Side chains at the edge of a sheet: a minibinder for HslV

The starting design is a 64-residue minibinder that lays its fourth strand alongside a strand of its target, the bacterial ATP-dependent protease subunit HslV.

Target sequence: MTTIVSVRRNNQVVIAGDGQVSLGNTVMKGNAKKVRRLYHNKVLAGFAGGTADAFTLFERFESKLEMHQGHLLRSAVELAKDWRTDRMLRKLEAMLVVADAEASLIITGNGDVVQPEHDLVAIGSGGNYAQAAALALLQNTELSALEIAEKSLTIAGDICVFTNQFKTIEELNY

Starting binder sequence: MTIHDVKERVRRELEERGLRLVPGREAEGPEEAAMVYENRNYQYKIEIEREGDYIYVHVERRPL

In silico complex, binder last:
Amino acid sequence: MTTIVSVRRNNQVVIAGDGQVSLGNTVMKGNAKKVRRLYHNKVLAGFAGGTADAFTLFERFESKLEMHQGHLLRSAVELAKDWRTDRMLRKLEAMLVVADAEASLIITGNGDVVQPEHDLVAIGSGGNYAQAAALALLQNTELSALEIAEKSLTIAGDICVFTNQFKTIEELNY
Amino acid sequence: MTIHDVKERVRRELEERGLRLVPGREAEGPEEAAMVYENRNYQYKIEIEREGDYIYVHVERRPL
């Protein structure tokens, strides 16, 4: 059960998640997290889906970033293409949010790459709750992207009883 | 923008929410900082680091 929210405001972008992957080693060693920094810490990524799938998708996306010298949109399009056509990837029911200093994108296994309508995107089982909370906070407060993301996850977790109490947040200041 | 600038922004945000620094759980250098804040329900571990032209904040919240 995972909720991921991403908020952009005032030269800050945040991806925050309520799930912590507690299984096995990752390529980066230690427990895999569903919210990670990629490509020399220039790209934030968040994953909603099965725990084992996060590792594969993060690794594949980081390979695309290296191949395309950090170009976010091109890397996302190439991942979405592979995700739709690759036998091992296409059965994954997951979504990926990626962000750098310039853009935030949603990537799906259907080959979609979507840029969010607002400076906000939320995915996962509590995503609609988190998105509504974050939108209200963006429109009605001067809170930072970090505060909005954390509060939105807290609100979604209070509504959706299946989320856990651990939160992981990555913020990029640009 | 410096590590100190970001640390002080995050500190202010946490303190405005009623969290308190855990005594002895902070450090600051030119390229990184860390601090631990908490209230009755949660502990927030904050790690701040410079990576090239950017400053990253990593936050983990865990129940007490």

Backbone hydrogen bonds pair binder Ile55, Val57, Val59 and Arg61 with target Asn173, Glu171, Ile169 and Lys167, respectively. The binder's first helix and third strand flank this seam with salt bridges and hydrogen bonds. Every structure and every effect on binding here comes from computation, not from experiment. Each mutant is made from the best binder so far, which I call the working design.

1. If I introduce isoleucine 55 to glutamate and histidine 58 to methionine, does binding go down? Yes, it is predicted to drop sharply. On the fourth strand, Ile55 pairs with target Asn173, and His58 hydrogen-bonds to target Glu170. The mutant cannot be placed reliably on the target. Glutamate favors strands less than isoleucine does, and methionine cannot replace histidine's hydrogen bond, so either mutation could be responsible.

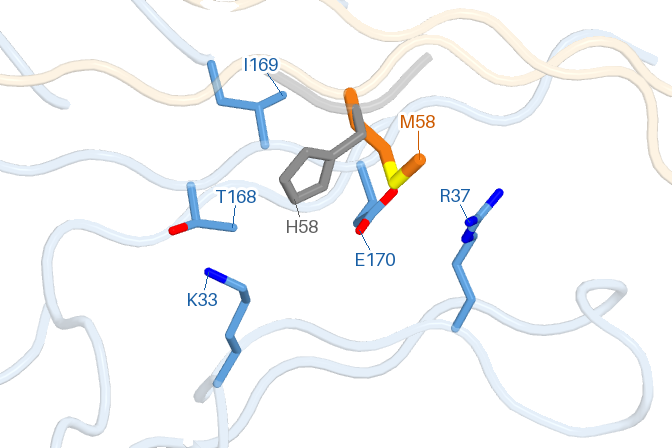
Histidine 58 to methionine is laid onto the earlier pose near target Lys33, Arg37 and Glu170, with the old side chain gray, the new one orange and target residues blue. The close-ups each come from a single predicted structure, whose polar contacts are dashed; the text goes by what most predictions agree on, which may be fewer bonds.

2. After methionine 1 to phenylalanine and valine 57 to tyrosine, does the binder hold the target more or less avidly? Far less avidly, the prediction says, with no settled arrangement. Met1, in a loop, rests against target Asn173, while Val57 lies against target Glu171 in the middle of the seam. Aromatic rings may crowd these places, though I cannot separate their effects.

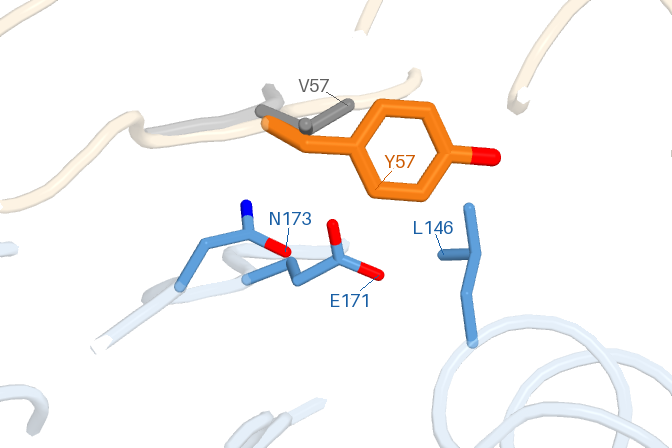
Valine 57 to tyrosine is shown with target Leu146, Glu171 and Asn173.

3. Does arginine 9 to leucine compromise recognition of the target? Yes, predicted recognition is badly compromised. Arg9 reaches from the first helix to form a salt bridge with target Glu171 and a hydrogen bond with target Asn173. Leucine's side chain can do neither, so the helix probably loses a tether to the target's strand.

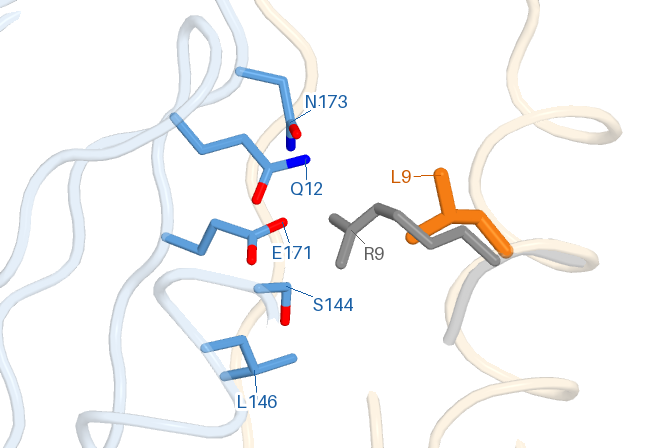
Arginine 9 to leucine appears beside target Leu146, Glu171 and Asn173.

4. So if I change glutamate 13 to aspartate and tyrosine 42 to histidine, does binding fall? Yes, computed binding falls a long way. Glu13, on the helix, hydrogen-bonds to target Ser144, and Tyr42, on the third strand, to target Gln165. Both replacements remain polar but are shorter, and one or both may fail to reach a partner.

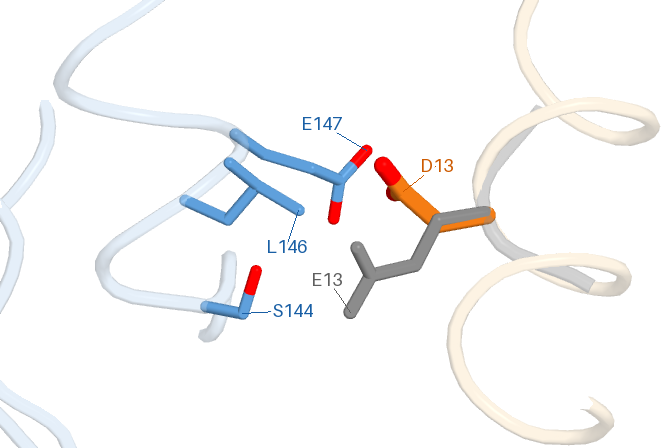
Glutamate 13 to aspartate is drawn with target Ser144, Leu146 and Glu147.

5. After arginine 17 to methionine, is the target bound more or less avidly? Much less avidly, in the model. Arg17 sits on the helix and forms a salt bridge with target Glu150, although it also lies near the positive target Lys151. Methionine removes attraction and repulsion together, and the result suggests that the attraction matters more.

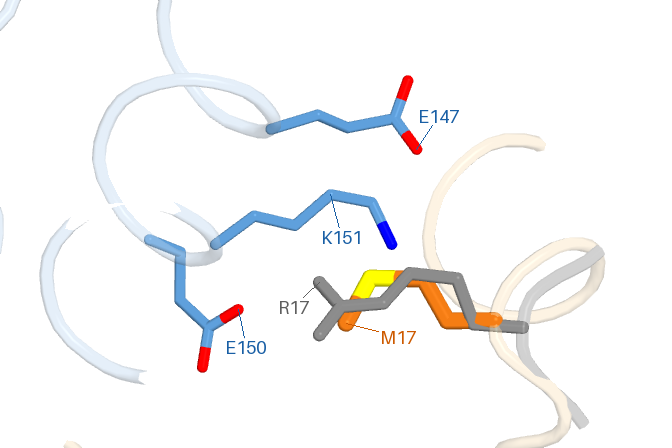
Arginine 17 to methionine is shown near target Glu147, Glu150 and Lys151.

6. Does histidine 58 to lysine impair recognition? Yes, the predicted loss is severe. His58 both hydrogen-bonds to and lies against target Glu170, so a positive lysine might seem a natural partner. But target Lys33 and Arg37 are also nearby, and a compact, largely neutral ring may suit that mixture of charges better than a flexible chain.

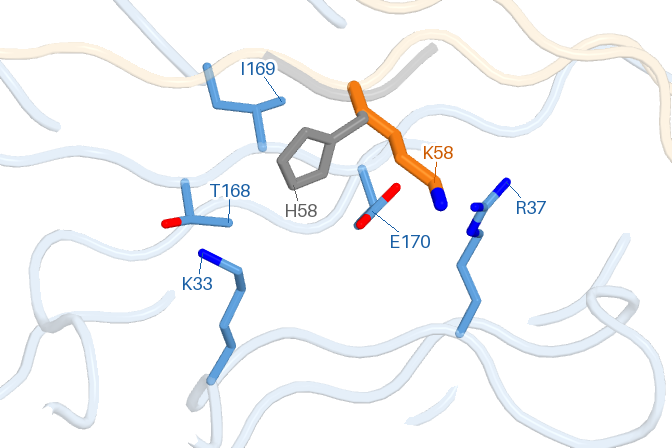
Histidine 58 to lysine appears among target Lys33, Arg37 and Glu170.

7. If I mutate glutamate 51 to histidine, does binding go down? Yes, it is expected to drop steeply. Glu51, on the third strand, touches target Asn41 and hydrogen-bonds to it. Histidine may not reproduce that geometry, and it gives up a negative charge in the neighborhood of target Arg37. Without a dependable model of the bound mutant, both ideas remain inferences.

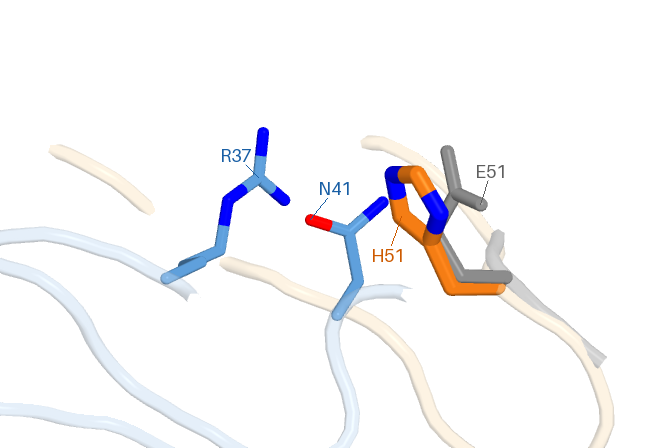
Glutamate 51 to histidine is drawn beside target Arg37 and Asn41.

8. After glutamate 16 to alanine, does the binder bind more or less avidly? More avidly, by prediction. Neither residue makes a lasting contact with the target from this helix position, so the contacts do not explain the gain. Alanine may steady the helix, or shedding a negative charge may help it approach an acidic patch. The working design now carries Ala16.

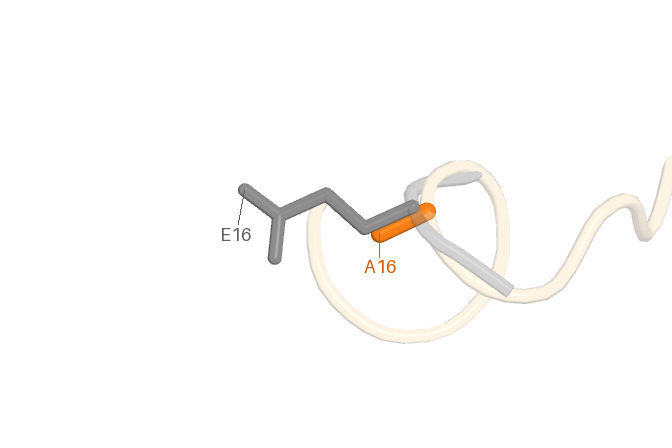
Glutamate 16 to alanine is shown with no target residue close enough to draw.

9. Does glutamate 60 to aspartate compromise recognition? Yes, modelled recognition suffers greatly. Glu60 extends from the fourth strand to a salt bridge with target Lys33. Aspartate keeps the charge but is one methylene shorter and less comfortable in a strand. Charge alone appears insufficient here, and reach or backbone preference probably matters too.

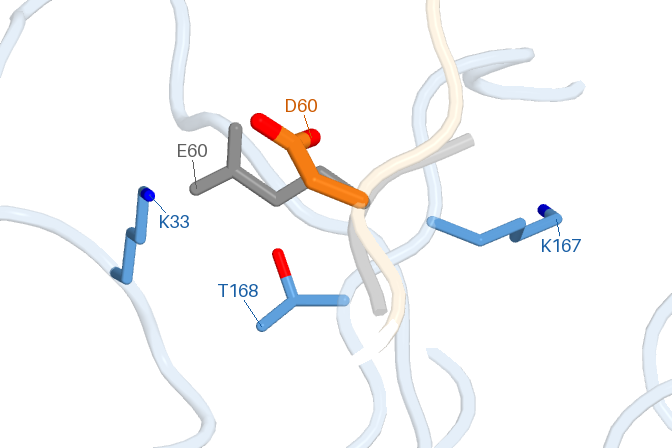
Glutamate 60 to aspartate appears with target Lys33, Lys167 and Thr168.

10. If I combine glutamate 13 to aspartate with tyrosine 54 to histidine, does binding weaken? Yes, predicted binding weakens drastically. Tyr54, on the fourth strand, nestles against target Ala101, Leu172 and Tyr174, a hydrophobic patch that a smaller, more polar ring may cover poorly. Yet Asp13 again risks the hydrogen bond to target Ser144, and it could account for the loss both here and in mutant 4.

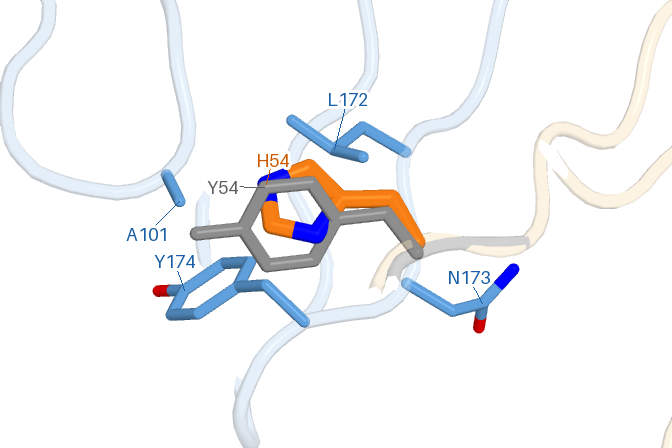
Tyrosine 54 to histidine is drawn against target Ala101, Leu172 and Tyr174.

11. After isoleucine 55 to leucine and glutamate 60 to leucine, is the target held more or less avidly? Far less avidly, as computed. Ile55 bonds to target Asn173 through its backbone, which leucine could in principle do as well. Leucine at 60, however, cannot form the salt bridge with target Lys33. That makes it the likelier culprit, although the pair does not isolate it.

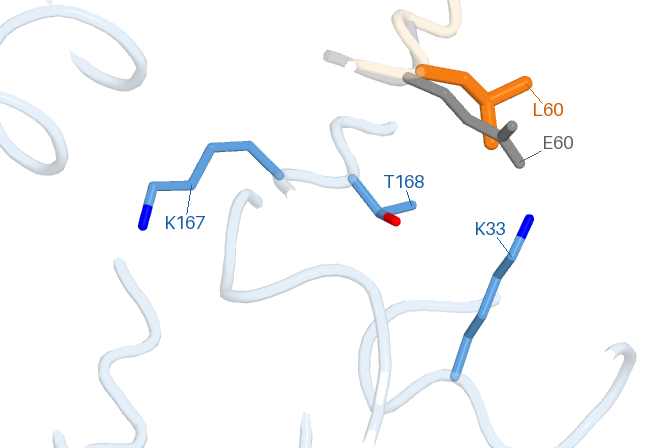
Glutamate 60 to leucine is shown beside target Lys33, Lys167 and Thr168.

12. Does valine 59 to phenylalanine interfere with recognition? Yes, and the predicted damage is large. Val59 pairs its backbone with target Ile169 and fits against that same residue. Phenylalanine is also hydrophobic, but its ring needs much more room, and I suspect it pushes the paired strands apart.

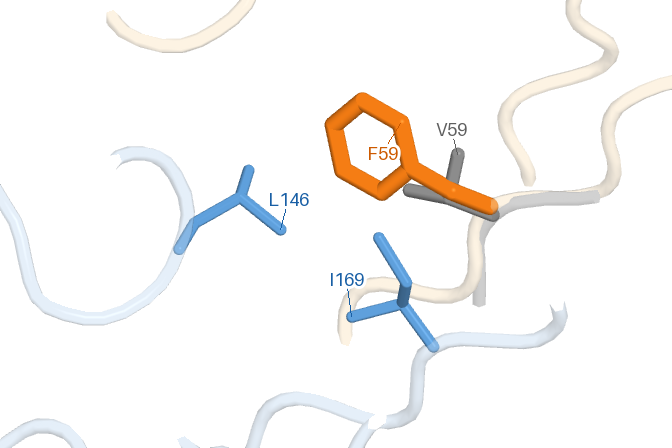
Valine 59 to phenylalanine appears next to target Leu146 and Ile169.

13. So if I introduce valine 57 to leucine, does binding go down? Yes, it plunges in the prediction. Val57 shares backbone hydrogen bonds with target Glu171, whereas the mutant has no trustworthy bound position. Leucine adds a carbon and moves the branch point away from the backbone. Together with the tyrosine in mutant 2, this suggests a site suited to a small, beta-branched residue.

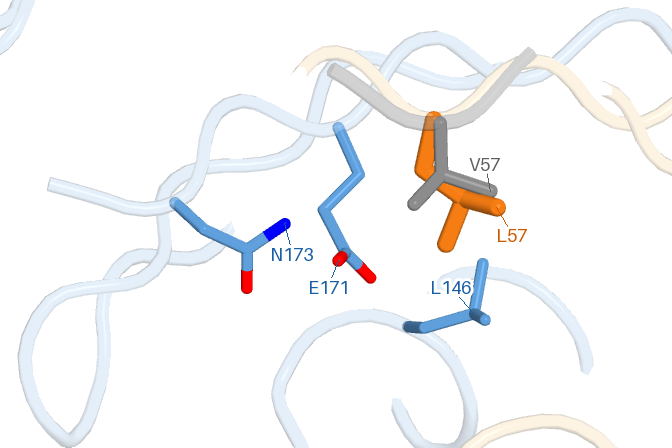
Valine 57 to leucine is drawn with target Leu146, Glu171 and Asn173.

14. After tyrosine 54 to isoleucine and proline 63 to asparagine, is binding more or less avid? Much less avid, the model predicts. These residues lie at opposite ends of the fourth strand, Tyr54 on the patch around target Leu172 and Pro63 against target Gln165 and Phe166. Losing either the broad aromatic face or the rigid proline ring could loosen an end of the seam.

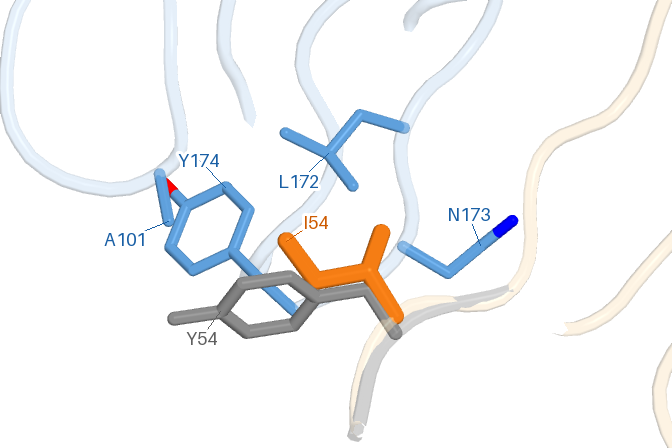
Tyrosine 54 to isoleucine is shown among target Ala101, Leu172 and Tyr174.

15. Does arginine 62 to tyrosine compromise recognition of the target? No, predicted recognition improves. Near the end of the fourth strand, both side chains lean on target Phe166, but an aromatic ring is plausibly the better partner for it. Binder Glu60 now touches that phenylalanine too, while binder Pro63 leaves it and binder Tyr56 loses its contacts with target Asn41. Tyr62 joins Ala16 in the working design.

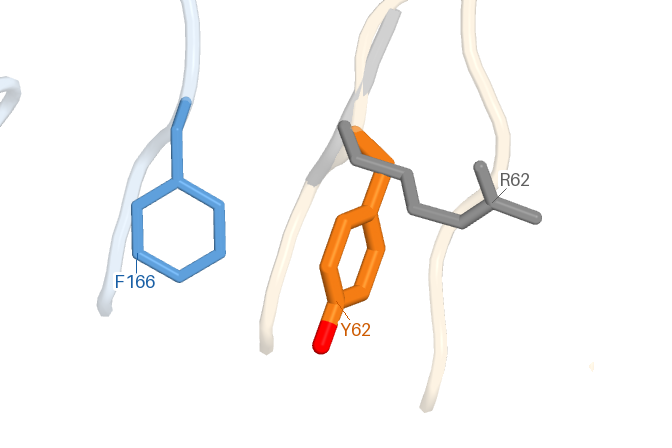
Arginine 62 to tyrosine appears beside target Phe166.

16. If I change arginine 17 to histidine, does binding fall? Yes, the computed fall is steep. Histidine is shorter than arginine and mostly uncharged at neutral pH, so it is unlikely to preserve the helix's salt bridge to target Glu150. Methionine fares similarly here, which points to a need for a long, positive side chain.

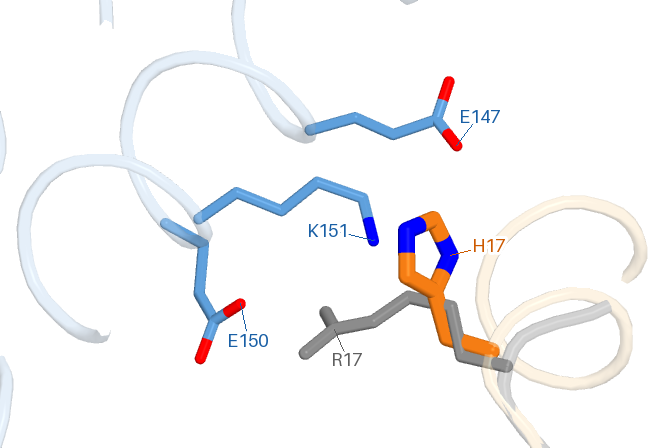
Arginine 17 to histidine is drawn near target Glu147, Glu150 and Lys151.

17. After tyrosine 44 to phenylalanine and glutamate 60 to glutamine, does the binder grip more or less avidly? Far less avidly, by prediction. Tyr44, on the third strand, hydrogen-bonds to target Glu150, while Glu60 bridges to target Lys33 and touches target Phe166. Both mutations roughly preserve shape, but one removes a hydroxyl and the other a charge. Lost polar interactions are the likely cause, in shares I cannot assign.

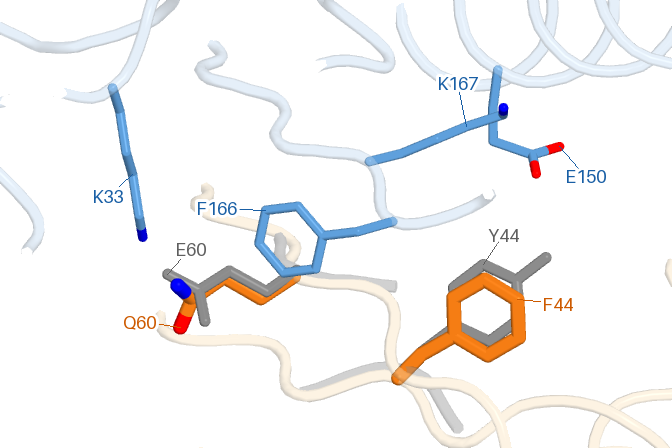
Tyrosine 44 to phenylalanine and glutamate 60 to glutamine are shown with target Lys33, Glu150, Phe166 and Lys167.

18. Do tyrosine 44 to histidine and arginine 61 to glutamine compromise recognition? No, modelled recognition improves. His44 keeps the hydrogen bond to target Glu150, though not the tyrosine's packing. Gln61 gives up arginine's salt bridge to target Glu150 and its hydrogen bonds to target Thr154 and Gln165. It retains the backbone pairing, however, and hydrogen-bonds to target Glu150 and Lys167, the latter previously a like-charged neighbor. Elsewhere, binder Arg17, Glu49 and Glu60 settle against target Glu147, Arg37 and Lys33, respectively, while Glu13 eases off target Glu147 and Glu60 off target Phe166. Relief of repulsion may contribute, but the credit belongs to the pair, and both enter the working design.

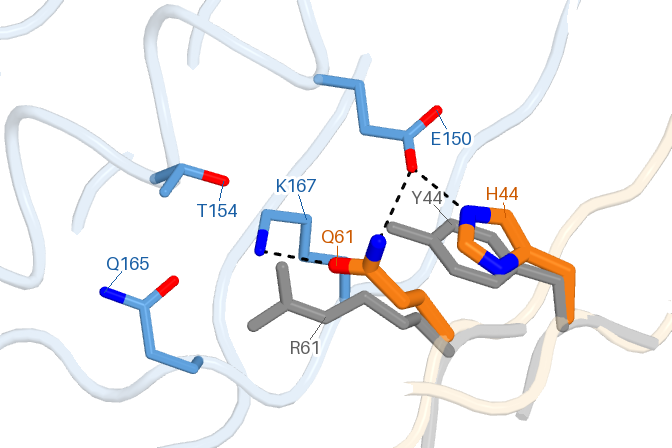
Tyrosine 44 to histidine and arginine 61 to glutamine appear with target Glu150, Thr154, Gln165 and Lys167.

19. If I introduce arginine 9 to methionine and glutamate 49 to alanine, does binding go down? Yes, it is predicted to drop heavily. Arg9 on the helix forms a salt bridge with target Glu171, and Glu49 on the third strand does so with target Arg37. Neither replacement is charged. Mutant 3 suggests that losing Arg9 could suffice, so the cost of Ala49 remains unknown.

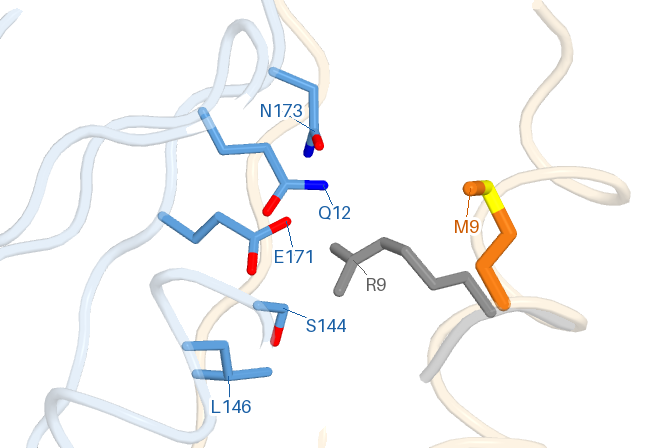
Arginine 9 to methionine is drawn beside target Leu146, Glu171 and Asn173.

The best design of the series is therefore mutant 18, which carries glutamate 16 to alanine, tyrosine 44 to histidine, arginine 61 to glutamine and arginine 62 to tyrosine. It is predicted to bind far better than the starting design, and its interface is modelled with confidence.

Final binder sequence: MTIHDVKERVRRELEARGLRLVPGREAEGPEEAAMVYENRNYQHKIEIEREGDYIYVHVEQYPL

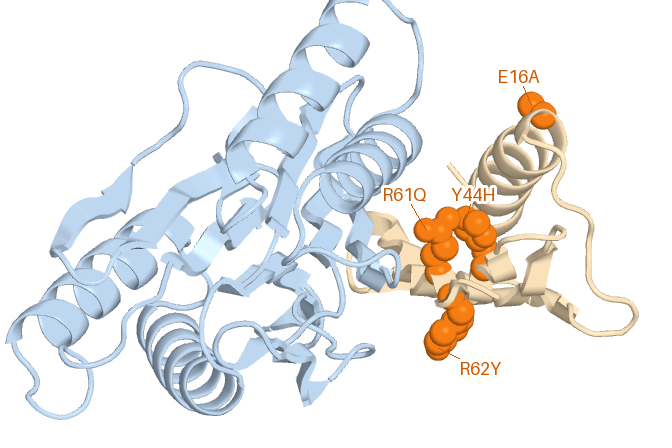
The whole final complex is shown with the target pale blue, the binder pale orange and the side chains that differ from the start as orange spheres.

What, then, does this target want from a binder? The predictions favor a strand whose positions 55, 57, 59 and 61 pair with the target's backbone from Asn173 to Lys167. Small, beta-branched valines suit 57 and 59, and histidine suits 58, opposite target Glu170. Tyrosines are favored toward the ends, at 62 against target Phe166 and, less certainly, at 54 on the patch around target Leu172. Binder Tyr56 also lies in the interface, but no mutant tests it.

Around that strand, the predictions favor long charged side chains: binder Arg9 for target Glu171, Arg17 for target Glu150 and Glu60 for target Lys33. Glutamate is also preferred at 51, beside target Asn41. Histidine at 44 and glutamine at 61 do well together as hydrogen-bond partners for target Glu150, and alanine does better than glutamate at 16, away from direct contact. The changes to avoid are added bulk in the middle of the seam and the shortening or neutralizing of the salt-bridging residues at 9, 17 and 60, even when the substitution looks conservative.